A computed sequence study of a 76-residue minibinder against a Bacteroidota 3'-5' exonuclease

The surface covered by the binder lies on a 3'-5' exonuclease from Bacteroidota, an enzyme of the kind that removes nucleotides from the 3' ends of nucleic acids. It combines a greasy patch, formed largely by helices, with flexible loops rich in arginine and a few lysines. The sequence studied may be one domain of the full protein. Both the structures and the effects of the changes described here were computed by a structure prediction model; nothing was measured, and whether any of these designs binds in reality is unknown.

Target sequence: MNFIVYDLEATCWEGRPPNKTQEIIEIGAISINGYGEVTGSFNKFIRPVLNPNLSLFCRDLTSIEQEYVDRSNEFPEVIEHFQDWAEIFDEDYLLCSWGAFDRKMLIQDCELHGMEWEWAEHHLNVKKEYARMRGLRRPRGLRAAVEKEGFEFTGTHHRAIDDAENLAKLFIKYLDEWQY
Starting binder sequence: MMTREEMKKAAIEEGLEFVIDPDNPHDEAFAKLLIREGDMAKLAAFLDQYISEEPLDEEEKEFLKVAKEKAESLAQ

Folding the sequences together gives this model.
């Protein structure tokens, strides 16, 4: 089993403005084998096509500069590189993220670009599974869960690779407990 | 009428940052921004919009309604 522990950043704005569609602008991922060993990492920016100029809110939240996305490839090329790196079509895999948002975004952006999206259905919502496993009445944020489990939250929260690395710590700790 | 700084302090003391946990992390970040700016009227309006637009279960809806009511009370 190839566990792909990942996080996404997307275009975003203050509030919920009408006629704005979020698009993925960063993928960060850690691959983990069935023994709990980290086997690789992936981190790429993506140039958005519907709203190519990042809002101030987005830049402040994510620390992603406009030039990072301007220099980057668009979603089709980057997601194909991600799929090849993760061996999606060559090995048994499971996509793992903190919450349901990331799966929704993968499917949405695949649809936006006319790409197959069924591979994104092989997915574990670690936030929901963590709450079930720990008997929590409601789900917790990633930093809170990571720190509660005795790990230091490292890097910059809301950068995809840093969030993926912190999620991986928690994921590995309970590797034999997740139900998928 | 409370100032924004007074509303900010009150919202933090009420623990609103811990009660508001939308699945979309950018919605969460915006709600936290409104708390830090002390804009409780805008926070209440945002939560009302979020509750009406998202497919929330009854427990999530109840937690967010309580947070919205607290924001409305602070905004007076």
């Amino acid at each position: 089993m190839n566990f792909i522990v990942y996080d996404l950043e997307a275009t975003c704005w203050e509030g919920r403005p009408p006629n704005k569609t979020q698009e993925i602008i960063e993928i960060g991922a850690i691959s983990i084998n069935g023994y709990g060993e980290v086997t690789g990492s992936f981190n790429k920016f993506i140039r958005p096509v519907l709203n190519p100029n990042l809002s101030l809110f987005c830049r402040d939240l994510t620390s992603i500069e406009q030039e990072y996305v301007d220099r980057s490839n668009e979603f089709p090329e980057v997601i194909e590189h991600f799929q090849d790196w993760a061996e999606i079509f060559d090995e048994d895999y499971l996509l793992c993220s903190w919450g349901a948002f990331d799966r929704k975004m993968l499917i949405q952006d695949c649809e936006l670009h006319g790409m197959e999206w069924e591979w994104a259905e092989h997915h574990l919502n670690v936030k929901k599974e963590y709450a079930r496993m720990r008997g929590l009445r409601r789900p917790r944020g990633l930093r809170a869960a990571v720190e509660k489990e005795g790990f230091e939250f490292t890097g910059t929260h809301h950068r995809a690779i840093d969030d993926a690395e912190n999620l991986a710590k928690l994921f590995i700790k309970y590797l034999d407990e997740w139900q998928y | 009428m409370m100032t924004r700084e007074e509303m900010k302090k009150a919202a933090i003391e009420e623990g609103l940052e811990f009660v508001i946990d939308p699945d979309n992390p950018h919605d969460e970040a915006f709600a936290k921004l409104l708390i830090r700016e002390g804009d409780m009227a805008k926070l209440a309006a945002f939560l009302d919009q979020y509750i009406s637009e998202e497919p929330l279960d009854e427990e999530e809806k109840e937690f967010l309604k309580v947070a919205k009511e607290k924001a409305e009370s602070l905004a007076q």

In the starting model, three regions of the binder met the target. At the end of helix 1, the backbone of V19 hydrogen-bonded to target R138, and D21 formed a salt bridge with target K127. In the following loop and helix 2, D23 and N24 reached target A100, F101 and Q22, while H26, A29, F30 and L33 lined the greasy patch around target L61, F101 and F57. On helix 3 and just after it, F46, Q49, Y50, E53 and E54 gathered around target R16, which D27 of helix 2 also engaged through a salt bridge. Each round below introduced one or more changes into the best design so far, called the parent, and was compared with it.

The first round made the change V19T, near the end of helix 1. Predicted affinity was essentially unchanged, and the starting design remained the parent. The backbone hydrogen bond from V19 to target R138 was replaced by only slight contact from T19. That bond was probably worth little by itself, since losing it cost nothing noticeable.

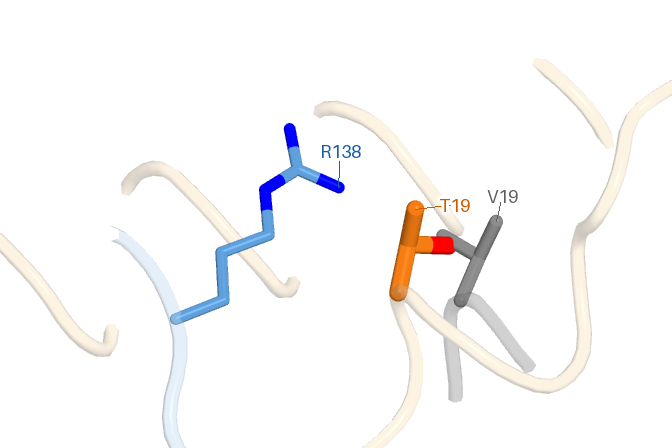
Close-up of V19T, with the old side chain in gray, the new one in orange and target residue R138 in blue. In every panel, a dashed line is a polar contact in that particular model; the text goes by what most predictions agree on, which may be fewer bonds.

The second round combined A29E in the middle of helix 2, E53D on helix 3 and E54Q in the loop after it. The triple variant was less likely to bind, by the model, and the parent was kept. E29 still touched target L61 and gained a hydrogen bond to target H158. D53, however, lost the salt bridge that E53 had made with target R16, and Q54 exchanged its own salt bridge with R16 for a hydrogen bond. Weaker charge pairing at R16 may explain the decline, but the three changes were not separated here.

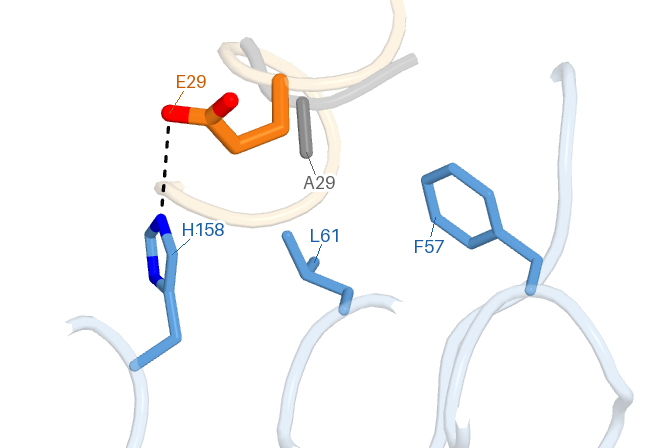
Close-up of A29E, with target residues F57, L61 and H158.

The third round combined D21S at the end of helix 1 with H26F and F30W on helix 2. The result outperformed the parent in silico and replaced it. S21 gave up the salt bridge with target K127. F26 kept the contacts of H26 with target A10, C12, L61 and F101 and added E9, though it lost the hydrogen bond to Q22. W30 stayed against target E14, G15 and F57. Larger nonpolar surface at positions 26 and 30 is a likely source of the gain, although this round could not divide the credit.

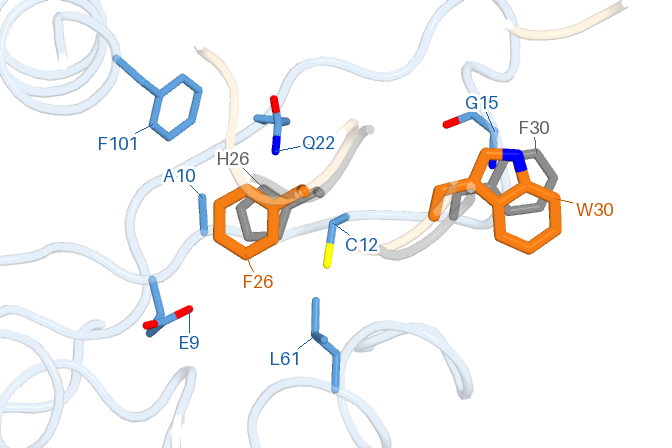
Close-up of H26F and F30W, with target residues E9, A10, C12, G15, Q22, L61 and F101.

The fourth round made F26Y, which adds a hydroxyl group to the new phenylalanine. No real difference in affinity was predicted, and the parent stood. Y26 remained against target A10, C12, L61 and F101, and its side chain gained hydrogen bonds to target E9 and to the backbone of A10. The benefit of these bonds may have been offset by the cost of burying a polar group.

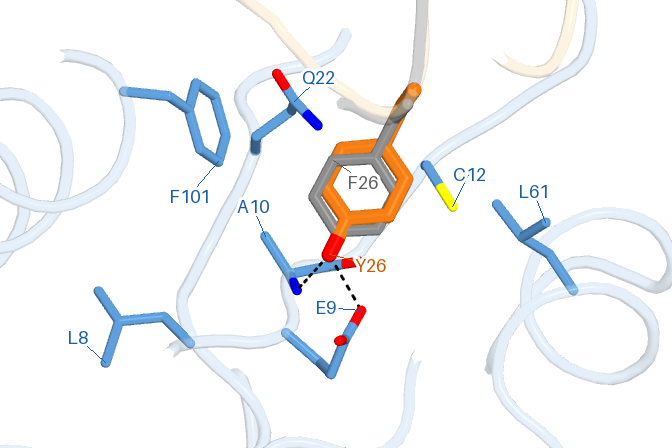
Close-up of F26Y, with target residues L8, E9, A10, C12, Q22, L61 and F101.

The fifth round joined V19T and F26Y with L33R, further along helix 2. Together they performed on a par with the parent, which was retained. V19 had no lasting contact in this parent, whereas the backbone of T19 hydrogen-bonded to target R138. Y26 made the same two hydrogen bonds as before. R33 exchanged the contact of L33 with target F57 for a salt bridge with target E14, and one interaction may simply have paid for the other.

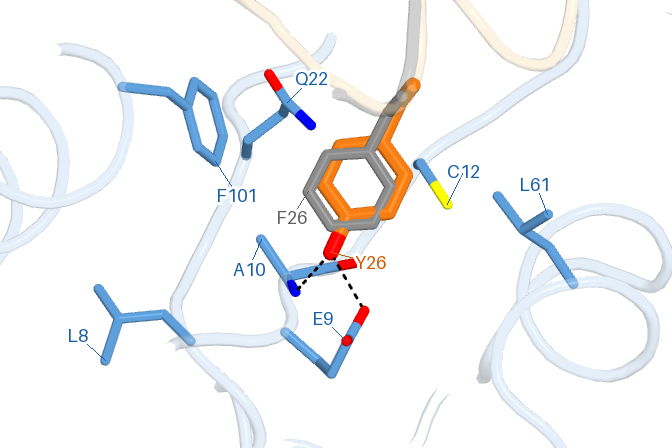
Close-up of F26Y in the variant that also carried V19T and L33R, with target residues L8, E9, A10, C12, Q22, L61 and F101.

The sixth round joined V19T and F26Y with W30F. This combination was expected to reduce affinity, so the parent did not change. T19 and Y26 made the same new hydrogen bonds as in the previous round. F30 touched the same target residues as W30, namely E14, G15 and F57, but phenylalanine offers a smaller aromatic surface, which may be where the loss arose.

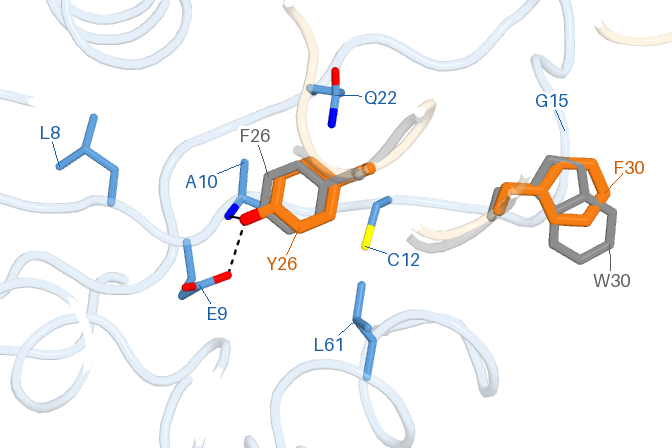
Close-up of F26Y and W30F, with target residues L8, E9, A10, C12, G15, Q22 and L61.

The seventh round tested W30F alone. Predicted affinity decreased again, and W30 stayed in the parent. The list of contacted residues, target E14, G15 and F57, was identical before and after, so the contacts alone do not account for the drop. The smaller ring is again the simplest explanation. This round also showed that tryptophan at position 30 mattered to the parent's standing, whatever the other changes made alongside it had contributed.

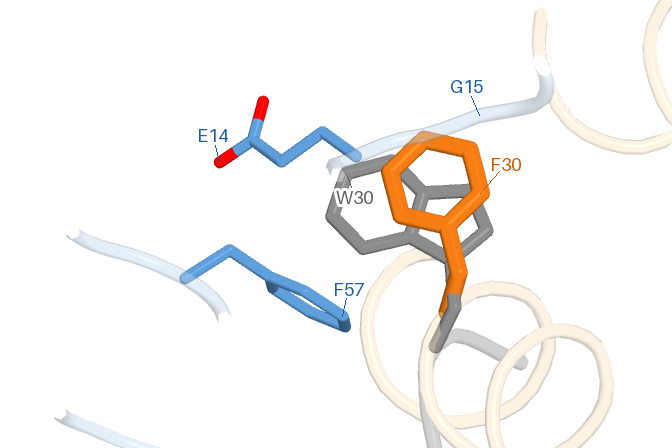
Close-up of W30F, with target residues E14, G15 and F57.

The eighth round changed N24D in the loop before helix 2, together with D27K and E28L on that helix. The variant underperformed the parent by a wide margin in silico and was set aside. In the parent, N24 hydrogen-bonded to target Q22 and lay against F101, D27 formed a salt bridge with R16, and E28 had no lasting contact. The model could not place the variant reliably on the target, so no new contacts can be read. Putting a positive lysine where an aspartate had faced R16 would be expected to cause repulsion, but the share of each change is unknown.

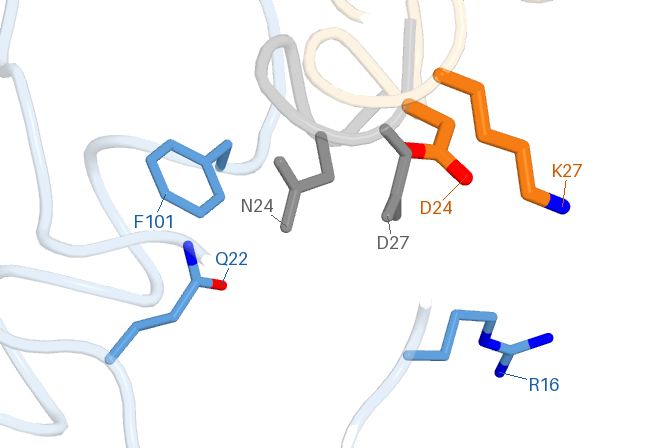
Close-up of N24D and D27K, with target residues R16, Q22 and F101.

The ninth round made A29Y, at the helix 2 position facing target L61. The variant was less likely to bind, by the model, and A29 was kept. Y29 held on to L61 and even added target F57, while F46, on helix 3, lost its contact with target G15. The extra bulk may have disturbed the fit between neighboring parts of the interface.

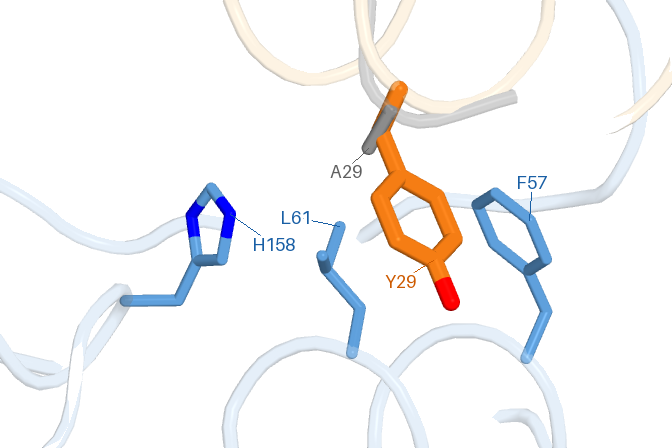
Close-up of A29Y, with target residues F57, L61 and H158.

The tenth round made F46H on helix 3. It left predicted affinity about where it was, and the parent was unchanged. H46 still touched target G15 and R16, and E54 gained a salt bridge with target K104. Histidine is also a flat aromatic ring, which may be why it could stand in for phenylalanine.

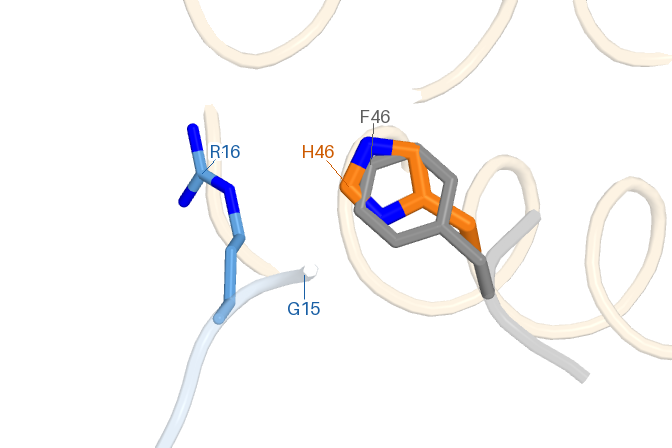
Close-up of F46H, with target residues G15 and R16.

The eleventh round made E53N, also on helix 3. Predicted affinity fell, and E53 remained in the parent. The salt bridge to target R16 disappeared, and N53 made no lasting contact in its place. F46 and Y50 also lost their hold on R16, as did the hydrogen bond from the Q49 side chain to the R16 backbone, although D27 moved against R16. Asparagine carries no charge, so it could not replace the attraction that glutamate had supplied.

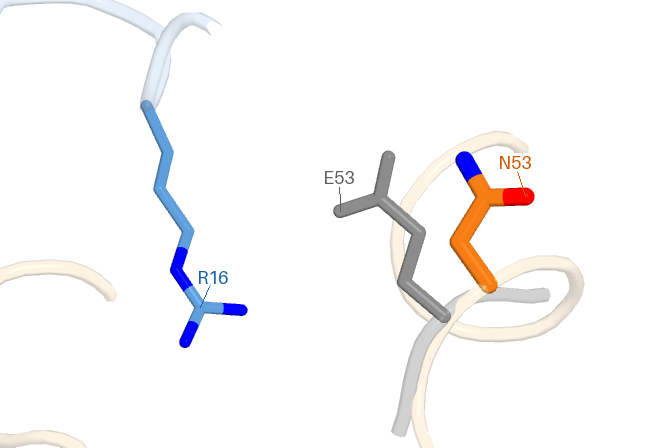
Close-up of E53N, with target residue R16.

The twelfth round placed the opposite charge at the same position, E53R. This too was expected to reduce affinity, and the parent stood. R53 hydrogen-bonded to the backbone of target R16, but its positive charge now sat close to another positive charge. The same contacts from F46, Q49 and Y50 were lost, while D27 gained contact with R16 and F63 with target R137. Repulsion between the two arginines is a reasonable explanation.

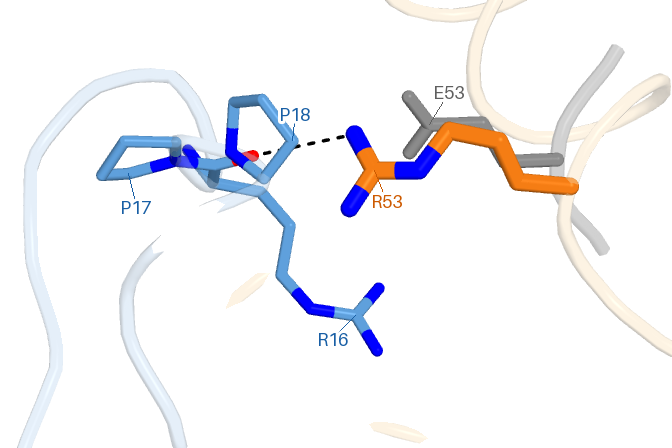
Close-up of E53R, with target residues R16, P17 and P18.

The thirteenth round made Q49M, one helical turn before E53. The variant underperformed the parent, which was kept. The Q49 side chain had hydrogen-bonded to the backbone of target R16 and rested against that residue; M49 left only a trace of contact. F46 lost both G15 and R16, and Y50 lost R16, while D23 gained target G99. Methionine lacks the polar amide of glutamine, which probably explains the missing hydrogen bond.

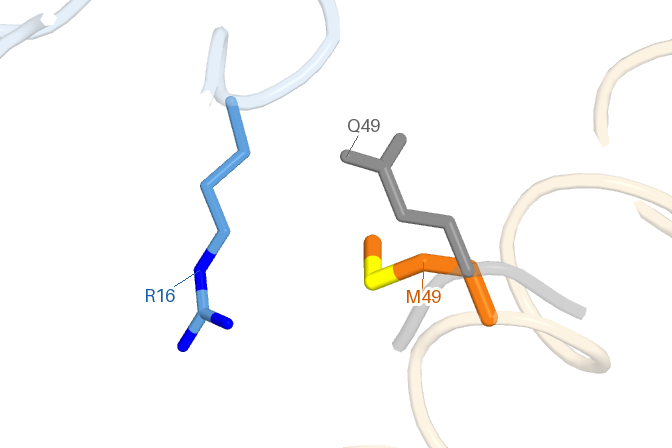
Close-up of Q49M, with target residue R16.

The fourteenth round made P22I, in the loop after helix 1. Predicted affinity increased, and the variant became the new parent. Position 22 itself had only marginal contact with target K127 both before and after. The differences appeared nearby: E17 formed a salt bridge with target R138, F18 settled against R138, and the backbone of I20 hydrogen-bonded to K127. Proline restricts the backbone, so removing it may have let this segment fit the target better.

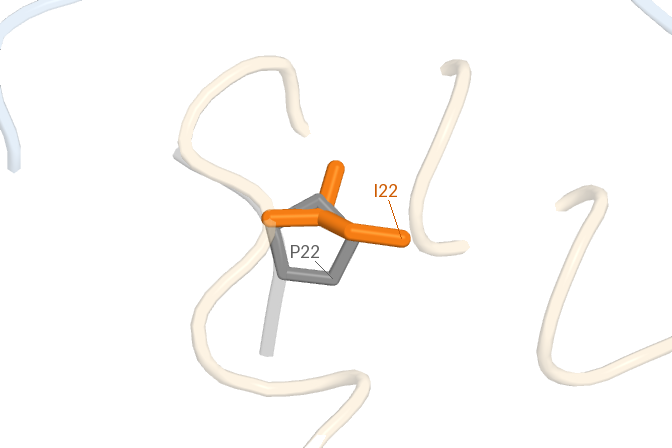
Close-up of P22I, where no target residue is close enough to be drawn.

The fifteenth round made A10E in helix 1 of the binder. The model saw no meaningful difference, and the parent was unchanged. Neither A10 nor E10 had lasting contact with the target, which fits the flat result.

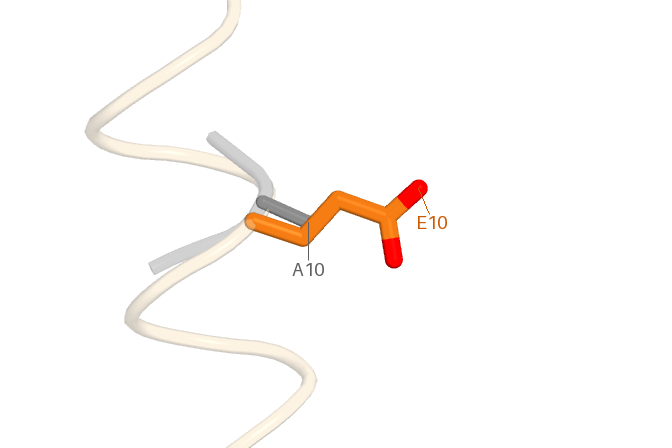
Close-up of A10E, where no target residue is close enough to be drawn.

The sixteenth round combined D23Y in the loop before helix 2, A29K on helix 2 and E54W after helix 3. Predicted affinity dropped sharply, and the parent was retained. In that parent, D23 hydrogen-bonded to the backbone of target A100 and F101 and formed a salt bridge with K104, A29 touched L61, and E54 formed a salt bridge with R16. No dependable placement was predicted for the variant. Two acidic partners of positive target residues were lost at once, which may have contributed, but the changes cannot be judged separately.

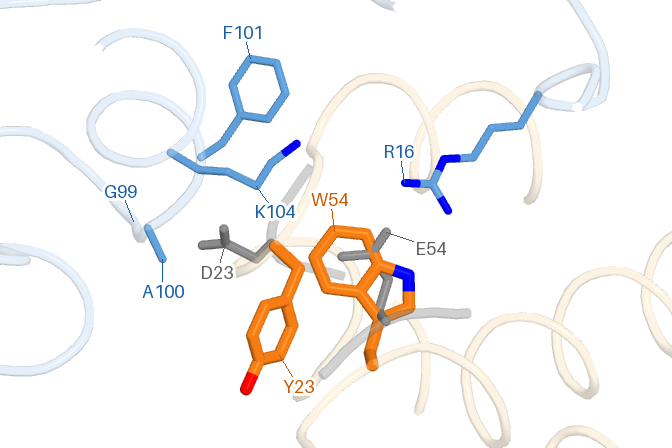
Close-up of D23Y and E54W, with target residues R16, G99, A100, F101 and K104.

The best design overall was therefore the starting sequence carrying D21S, P22I, H26F and F30W, and its predicted affinity was far higher than that of the starting design.

Final binder sequence: MMTREEMKKAAIEEGLEFVISIDNPFDEAWAKLLIREGDMAKLAAFLDQYISEEPLDEEEKEFLKVAKEKAESLAQ

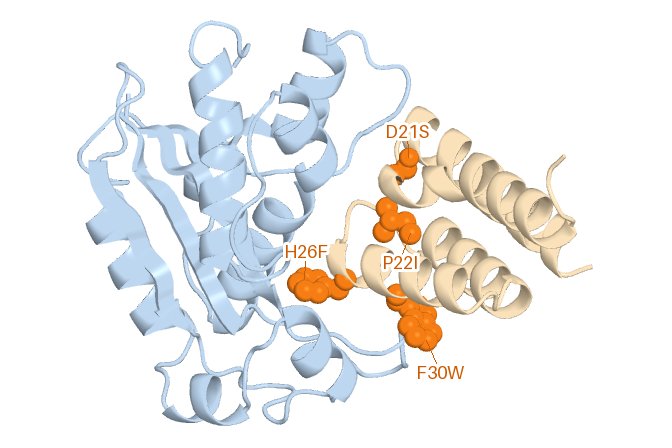
The whole final complex, with the target in pale blue, the binder in pale orange and the side chains that differ from the start as orange spheres.

Taken together, the predictions favored a binder that offers this target broad aromatic surface on helix 2 and negative charge around R16. At position 30, tryptophan was preferred to phenylalanine. At position 26, phenylalanine and tyrosine served equally well against target A10, C12, L61 and F101; the step from histidine was tested only in company. Position 29 seemed to want a small residue: tyrosine was unfavorable alone, and glutamate and lysine appeared only in combinations that did poorly. Around R16, glutamate at 53 was favored over asparagine and arginine, and glutamine at 49 over methionine, while position 46 accepted either phenylalanine or histidine. D23, N24, D27 and E54 also contacted the target, and groups of changes that included them fared badly, so keeping them is the cautious choice, though none was tested alone. Isoleucine was favored over proline at 22, apparently through its neighbors. Threonine at 19 and glutamate at 10 made little difference. The predictions advise against positive or neutral side chains at position 53, bulk at position 29, and counting a new hydrogen bond or salt bridge as a gain in itself, since several appeared without any predicted improvement.